# Point mutations in a minibinder against a Bradyrhizobium cupin

The target is a cupin type-2 domain-containing protein from Bradyrhizobium.

Target sequence: MKWCLGVLIAGVLISAASAQDSPFRKELKRADLSGTNMEVITSINEIKPGDSSALHVHHGEESFYVVSGGTIELPDGKQVPFPTGTTGINRRDVPHGAFKVVGDKPIVYLSTHIVDKGVPLYDTPK

Starting binder sequence: MKYYYALQYKDGDFYNVYYEKLKDGKYKVLAASKISVNSTEDKPYRAPEDSSPSKTIKEAIEEAIKELNQ

This is the structural model for those sequences.
């Protein structure tokens, strides 16, 4: 009975919801947003060359700051800089985050999510 | 199946564009956003339900970027 090397490719599908969240995100702080039904989550994210971030949405806003920049490959294959200091706000329900890190160093960014409590932080676009 | 995503890079800014391909072969932007390196204000775009679709993907993306820069 021979092992098929193609079995390893099927391992891309991860069954745990929190594992599908993002394998690159380390939660640093979490607190209720006072006077609301929302929460504030600050995380550090590290994506190494060869790894890809998956397309997703959040049920709230995400603010981010690139602490250590690098080069990313866009979904169309074009490679572009993603420099240190890049900042942005990913808006509720706007899909984002599908890129691959390339080059020779990780990309590190700090993110703060202000999102609805009681739902997954990462969700798939409809 | 009918929903697609484009991440565009233009003049140092990033654009998320989420769109669908309609049955008649046209394309309709559903949502878009700009991540600007050169501005402190990033604005979303959520297309109205009655917005006009585009003949090509390129036109759809260009219209979204145009809306985000107005």
């Amino acid at each position: 009975m021979k092992w098929c090397l193609g079995v390893l490719i099927a391992g891309v599908l991860i069954s745990a919801a929190s594992a599908q969240d993002s394998p690159f995100r380390k939660e640093l702080k979490r607190a209720d947003l006072s006077g609301t039904n929302m929460e504030v989550i600050t995380s550090i994210n590290e994506i190494k060359p060869g790894d890809s971030s998956a397309l997703h949405v959040h049920h709230g806003e995400e603010s981010f700051y690139v602490v250590s920049g690098g080069t990313i490959e866009l979904p169309d294959g074009k490679q572009v800089p993603f420099p240190t200091g890049t900042t942005g706000i990913n808006r509720r329900d706007v899909p984002h985050g599908a890129f691959k890190v390339v080059g020779d160093k990780p990309i590190v960014y700090l993110s703060t999510h202000i999102v609805d409590k009681g739902v997954p932080l990462y969700d798939t676009p409809k | 199946m009918k929903y697609y995503y484009a991440l565009q890079y233009k003049d140092g800014d990033f654009y998320n564009v989420y769109y669908e391909k309609l049955k008649d072969g046209k394309y309709k932007v559903l949502a878009a956003s700009k991540i600007s390196v050169n501005s402190t204000e990033d604005k979303p775009y959520r297309a109205p339900e009655d917005s006009s679709p585009s003949k090509t993907i390129k036109e759809a993306i260009e219209e979204a970027i145009k809306e985000l820069n107005q």

Nothing here is measured; every structure and every effect on binding is a prediction.

## Y3K

The predicted grip of the Y3K variant on the target tightens. In the binder's first strand, Y3 rests against the target's K126. Lysine keeps that contact and adds a hydrogen bond to the K126 backbone, and the binder settles into a different position. A flexible hydrogen-bond donor seems to suit this spot, so Y3K becomes the best design so far.

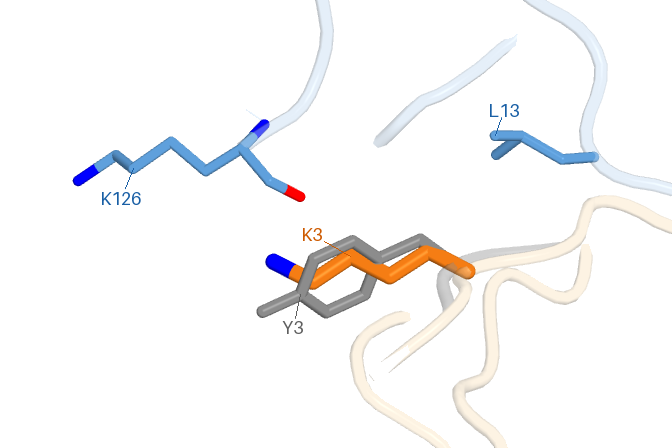
Y3K near target L13 and K126, with the old binder overlaid on the new pose (old side chain gray, new one orange, target residues blue). The close-ups each come from a single predicted structure, whose polar contacts are dashed; the text follows the consensus of the predictions, so the two can differ.

## Y18H

Introducing Y18H sharply decreases predicted affinity. The binder's Y18, in the second strand, lies against target P95 and P125 and hydrogen-bonds to the K126 backbone. Histidine yields no reliable docked structure. It may be too short to span both prolines and reach that backbone.

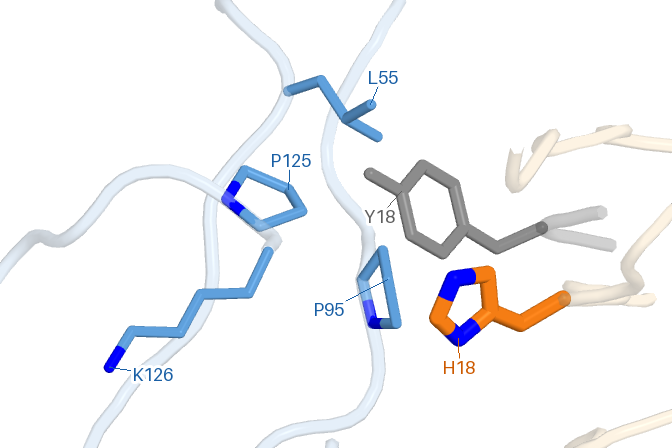
Y18H with target L55, P95, P125 and K126.

## I65M

The I65M variant is predicted to perform far better than the best design so far. Position 65 is in the binder's helix, and neither residue makes a consistent contact with the target. Flexible methionine might fit the binder's own fold better, but the contacts don't explain the gain. I65M is kept alongside Y3K.

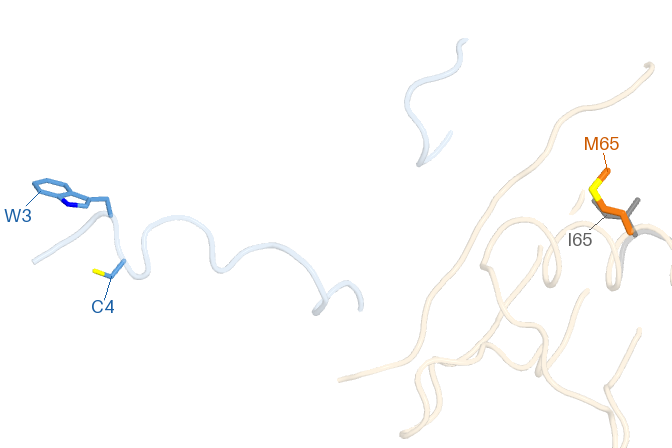
I65M with target W3 and C4.

## S33W

With S33W, the binder is expected to bind much less avidly. S33, in the binder's third strand, only grazes target V94. With tryptophan, the complex can't be modelled with confidence. Perhaps there is no room for such a large ring here, and serine stays.

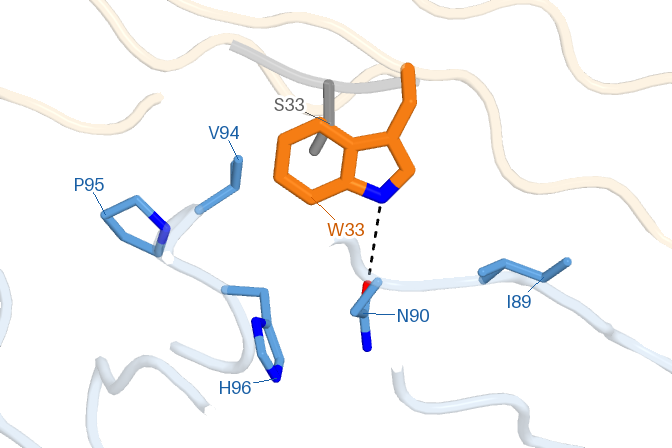
S33W with target I89, N90, V94, P95 and H96.

## M1F

M1F probably leaves the binder binding less tightly, going by the prediction. Neither side chain at this N-terminal loop position has a lasting hold on the target. Binder Y18 gains a packing contact with target K126, which doesn't account for the decline. M1F is dropped.

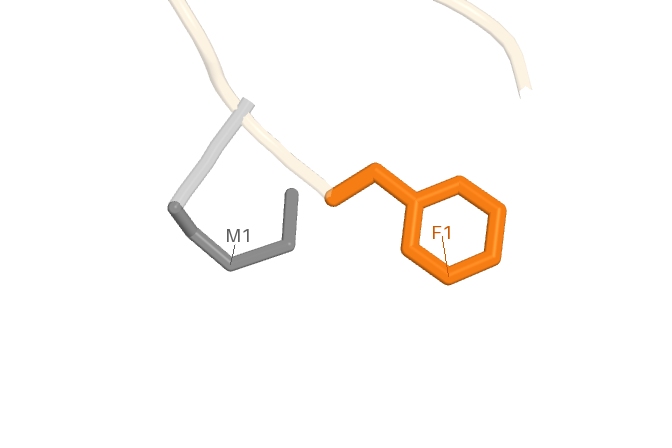
M1F, with the old binder overlaid on the new pose and no target residue near enough to draw.

## R46M

Under R46M, computed affinity goes down. In the binder's fourth strand, R46 hydrogen-bonds to the backbone of target R92. Methionine has no side-chain donor and merely brushes target D93 and V94. The missing bond is the likely cost, so arginine remains.

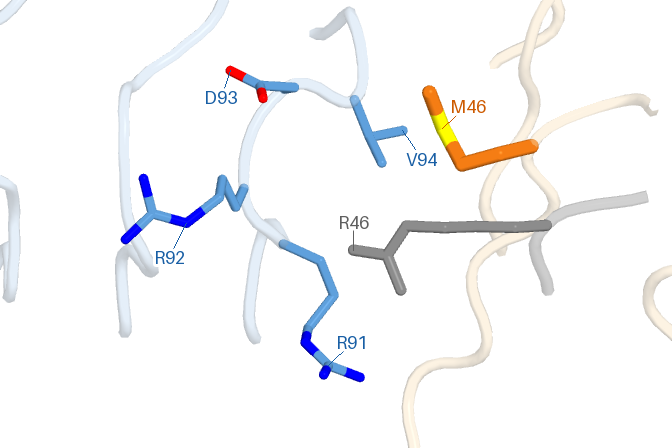
R46M with target R91, R92, D93 and V94.

## Y5W

The modelled grip of the Y5W variant loosens considerably. The binder's Y5, in the first strand, nestles among target L55, P75, H96 and A98. Tryptophan gives no trustworthy binding mode, which suggests that this site fits a single ring and can't take a fused pair.

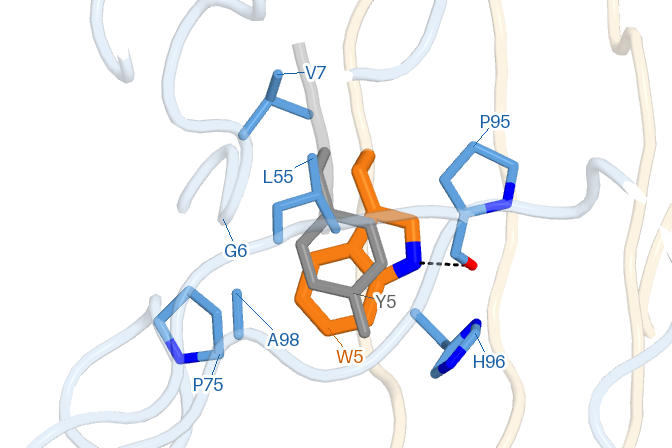
Y5W with target G6, V7, L55, P75, P95, H96 and A98.

## I35F

Introducing I35F greatly reduces predicted affinity. The binder's I35, in the third strand, sits against target F64 and G88. Phenylalanine keeps F64 but trades G88 for F82 and T86.

Elsewhere, binder A31 meets target V94, binder V37 meets target P83, and the backbones of binder S36 and target T87 form a hydrogen bond. The ring may force the strand into a less favorable fit despite these additions. Isoleucine stays.

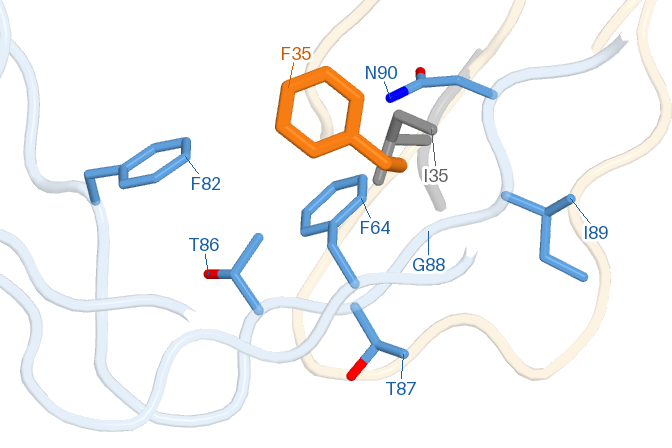
I35F with target F64, F82, T86, T87, G88, I89 and N90.

## A31E

In the prediction, A31E performs far worse than the best design so far. A31, also in the binder's third strand, makes only glancing contact with target P95. Glutamate presses against that proline, and binder P44 picks up target V94. A plausible penalty is that the carboxylate loses access to water beside a nonpolar ring, with no partner to compensate.

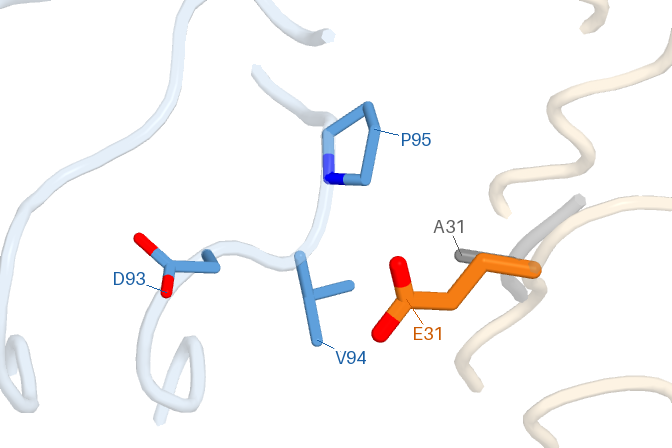
A31E with target D93, V94 and P95.

## F14L

With F14L, the binder may well bind less avidly, according to the model. F14, in the binder's second strand, covers a hydrophobic patch formed by target I72, V80 and F82. Leucine reaches only F82, and the binder moves.

The contacts from binder A31, S36 and V37 seen with I35F reappear. However, binder I35 loses target G88, and binder D42 and R46 lose their hydrogen bonds to the backbones of target I89 and R92. Leucine seems too small to hold the arrangement in place, so F14 stays.

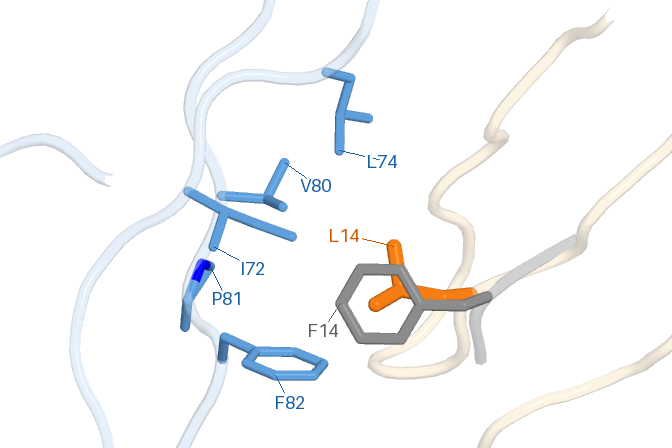
F14L with target I72, L74, V80, P81 and F82.

## F14W

F14W probably leaves the binder binding much less tightly in the modelled complex. Tryptophan retains all of phenylalanine's target partners, I72, V80 and F82, and adds L74, so lost contacts aren't the explanation. The larger ring may fit only under strain. Taken with F14L, this points to a patch sized for phenylalanine.

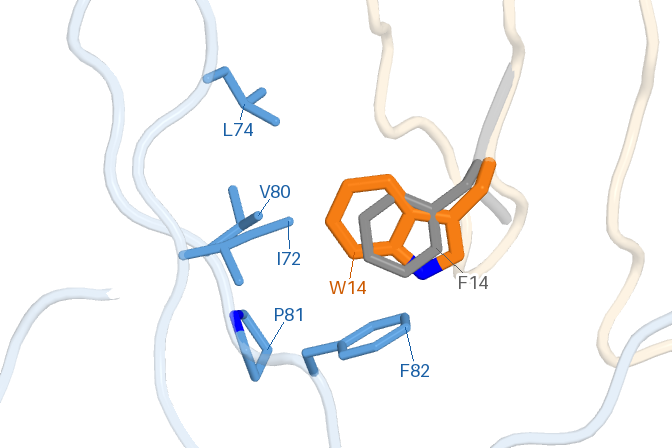
F14W with target I72, L74, V80, P81 and F82.

## K3M

Under K3M, predicted affinity falls. Methionine is about as long and flexible as lysine but lacks the amino group. The hydrogen bond from this first-strand position to the target's K126 backbone disappears, leaving only faint contact. Since tyrosine also lacks that bond and trails lysine, the bond is probably what makes K3 worth keeping.

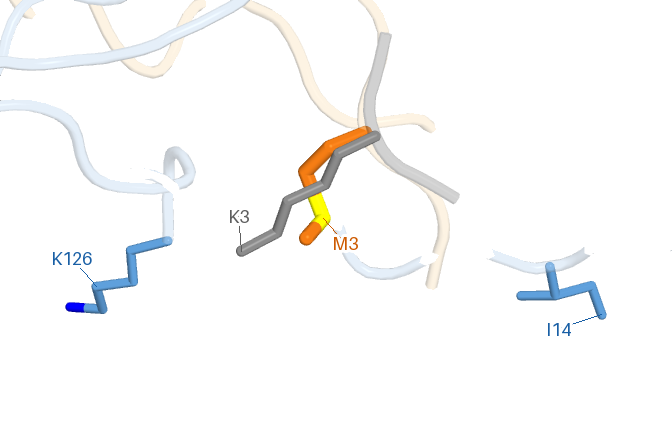
K3M with target I14 and K126.

## I35N

The computed grip of the I35N variant loosens a great deal. Like isoleucine, asparagine contacts target F64 and G88, and it adds a hydrogen bond to target N90. That bond may not repay the cost of burying a polar amide against F64. With I35F also in view, the site appears to want a nonpolar side chain of moderate size.

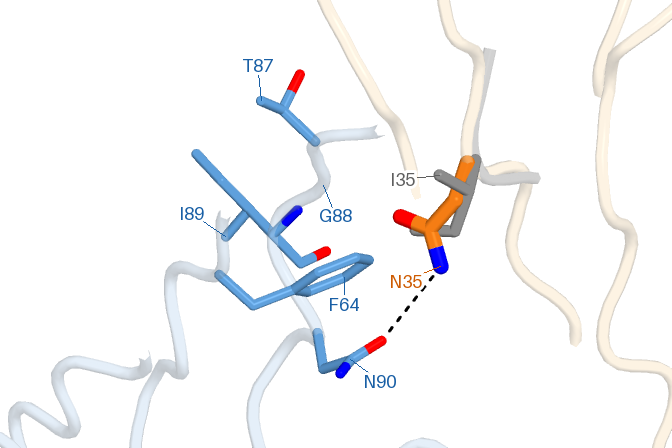
I35N with target F64, T87, G88, I89 and N90.

## P44V

Introducing P44V increases predicted affinity. Both residues lean against target R91 from the binder's fourth strand, so the contacts don't show why. Valine favors strands and supplies the backbone NH that proline lacks, which may steady this part of the binder. P44V joins Y3K and I65M in the best design so far.

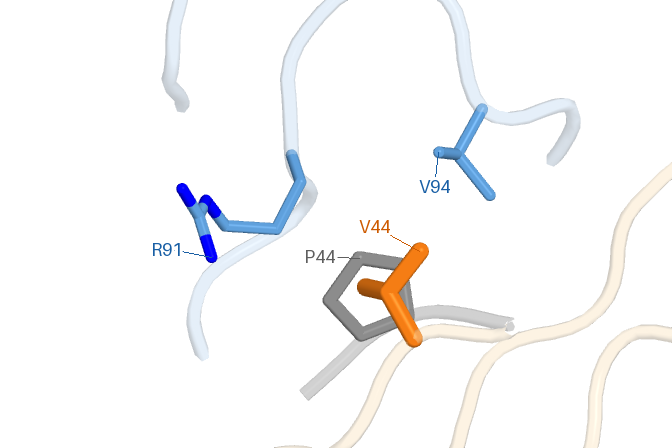
P44V with target R91 and V94.

## Y18R

The Y18R variant is expected to perform far worse than the best design so far. At this stage, binder Y18 lies against target L55, P95 and P125 and hydrogen-bonds to the K126 backbone. Arginine bonds to the backbones of both P125 and K126 but keeps close packing only with P95.

Binder V44 gains target V94, while binder K3 loses its own bond to K126. Arginine seems to give up the ring's nonpolar surface while competing with K3, and it is not kept.

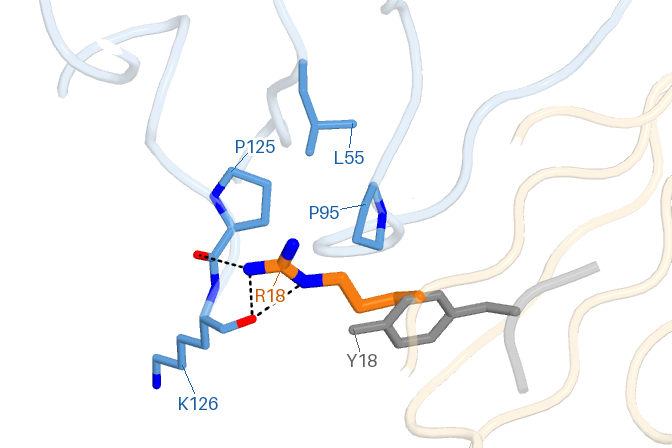
Y18R with target L55, P95, P125 and K126.

## Y18D

With Y18D, the binder is predicted to bind far less avidly. Short, charged aspartate retains target P95 but loses L55, P125 and the bond to K126, while binder Y5 gains contact with P95. Histidine, arginine and aspartate all fall well short here, suggesting that both tyrosine's broad ring and its reach matter.

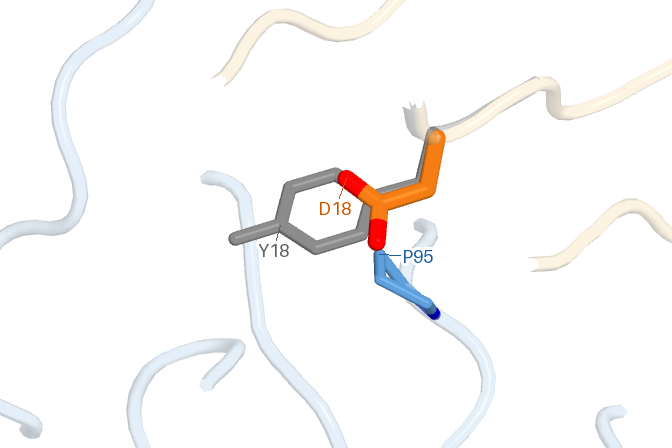
Y18D with target P95, the old binder overlaid on the new pose.

## What the predictions favor against this target

The best design overall carries Y3K, P44V and I65M. It is predicted to bind far better than the starting binder, and its interface is modelled with confidence.

Final binder sequence: MKKYYALQYKDGDFYNVYYEKLKDGKYKVLAASKISVNSTEDKVYRAPEDSSPSKTIKEAIEEAMKELNQ

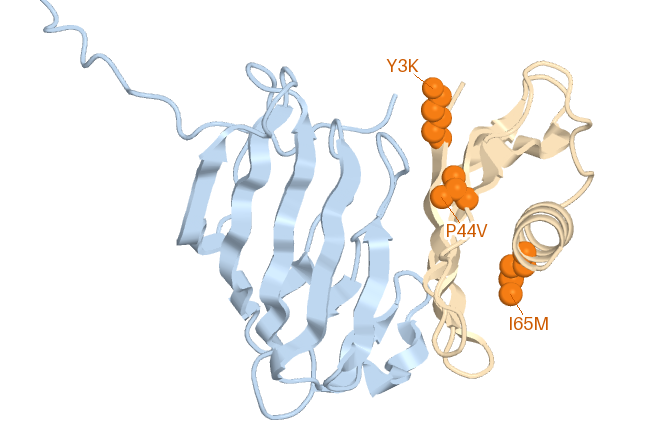
The final complex, with the target pale blue, the binder pale orange and the side chains that differ from the start shown as orange spheres.

The predictions favor a binder whose strands present closely fitted aromatic and aliphatic side chains. Binder Y5 sits among target L55, P75, H96 and A98, and binder F14 covers target I72, V80 and F82. Binder Y18 spans target L55, P95 and P125 while bonding to the K126 backbone, and binder I35 supplies a medium-sized hydrophobe for target F64 and G88. Binder L7, Y9 and N16 also contact the target, at L74/P75, V80/P81 and H96 respectively, but are not varied.

Around these, long hydrogen-bond donors are favored where the target offers backbone: binder K3 for target K126, and binder R46 for target R92. Binder D42, also untested, bonds to the backbone of target I89. Valine is preferred to proline at binder position 44, and methionine to isoleucine at 65, possibly through effects on the binder's own fold.

On the binder, the predictions argue against extra bulk at 5, 14, 33 and 35, a smaller side chain at 14, and a polar one at 35. They also disfavor glutamate at 31, phenylalanine at 1, methionine at 3 or 46, and every tested replacement for Y18. Several variants add contacts and still lose predicted affinity, so matching each patch in size and polarity appears to matter more than touching more of the target.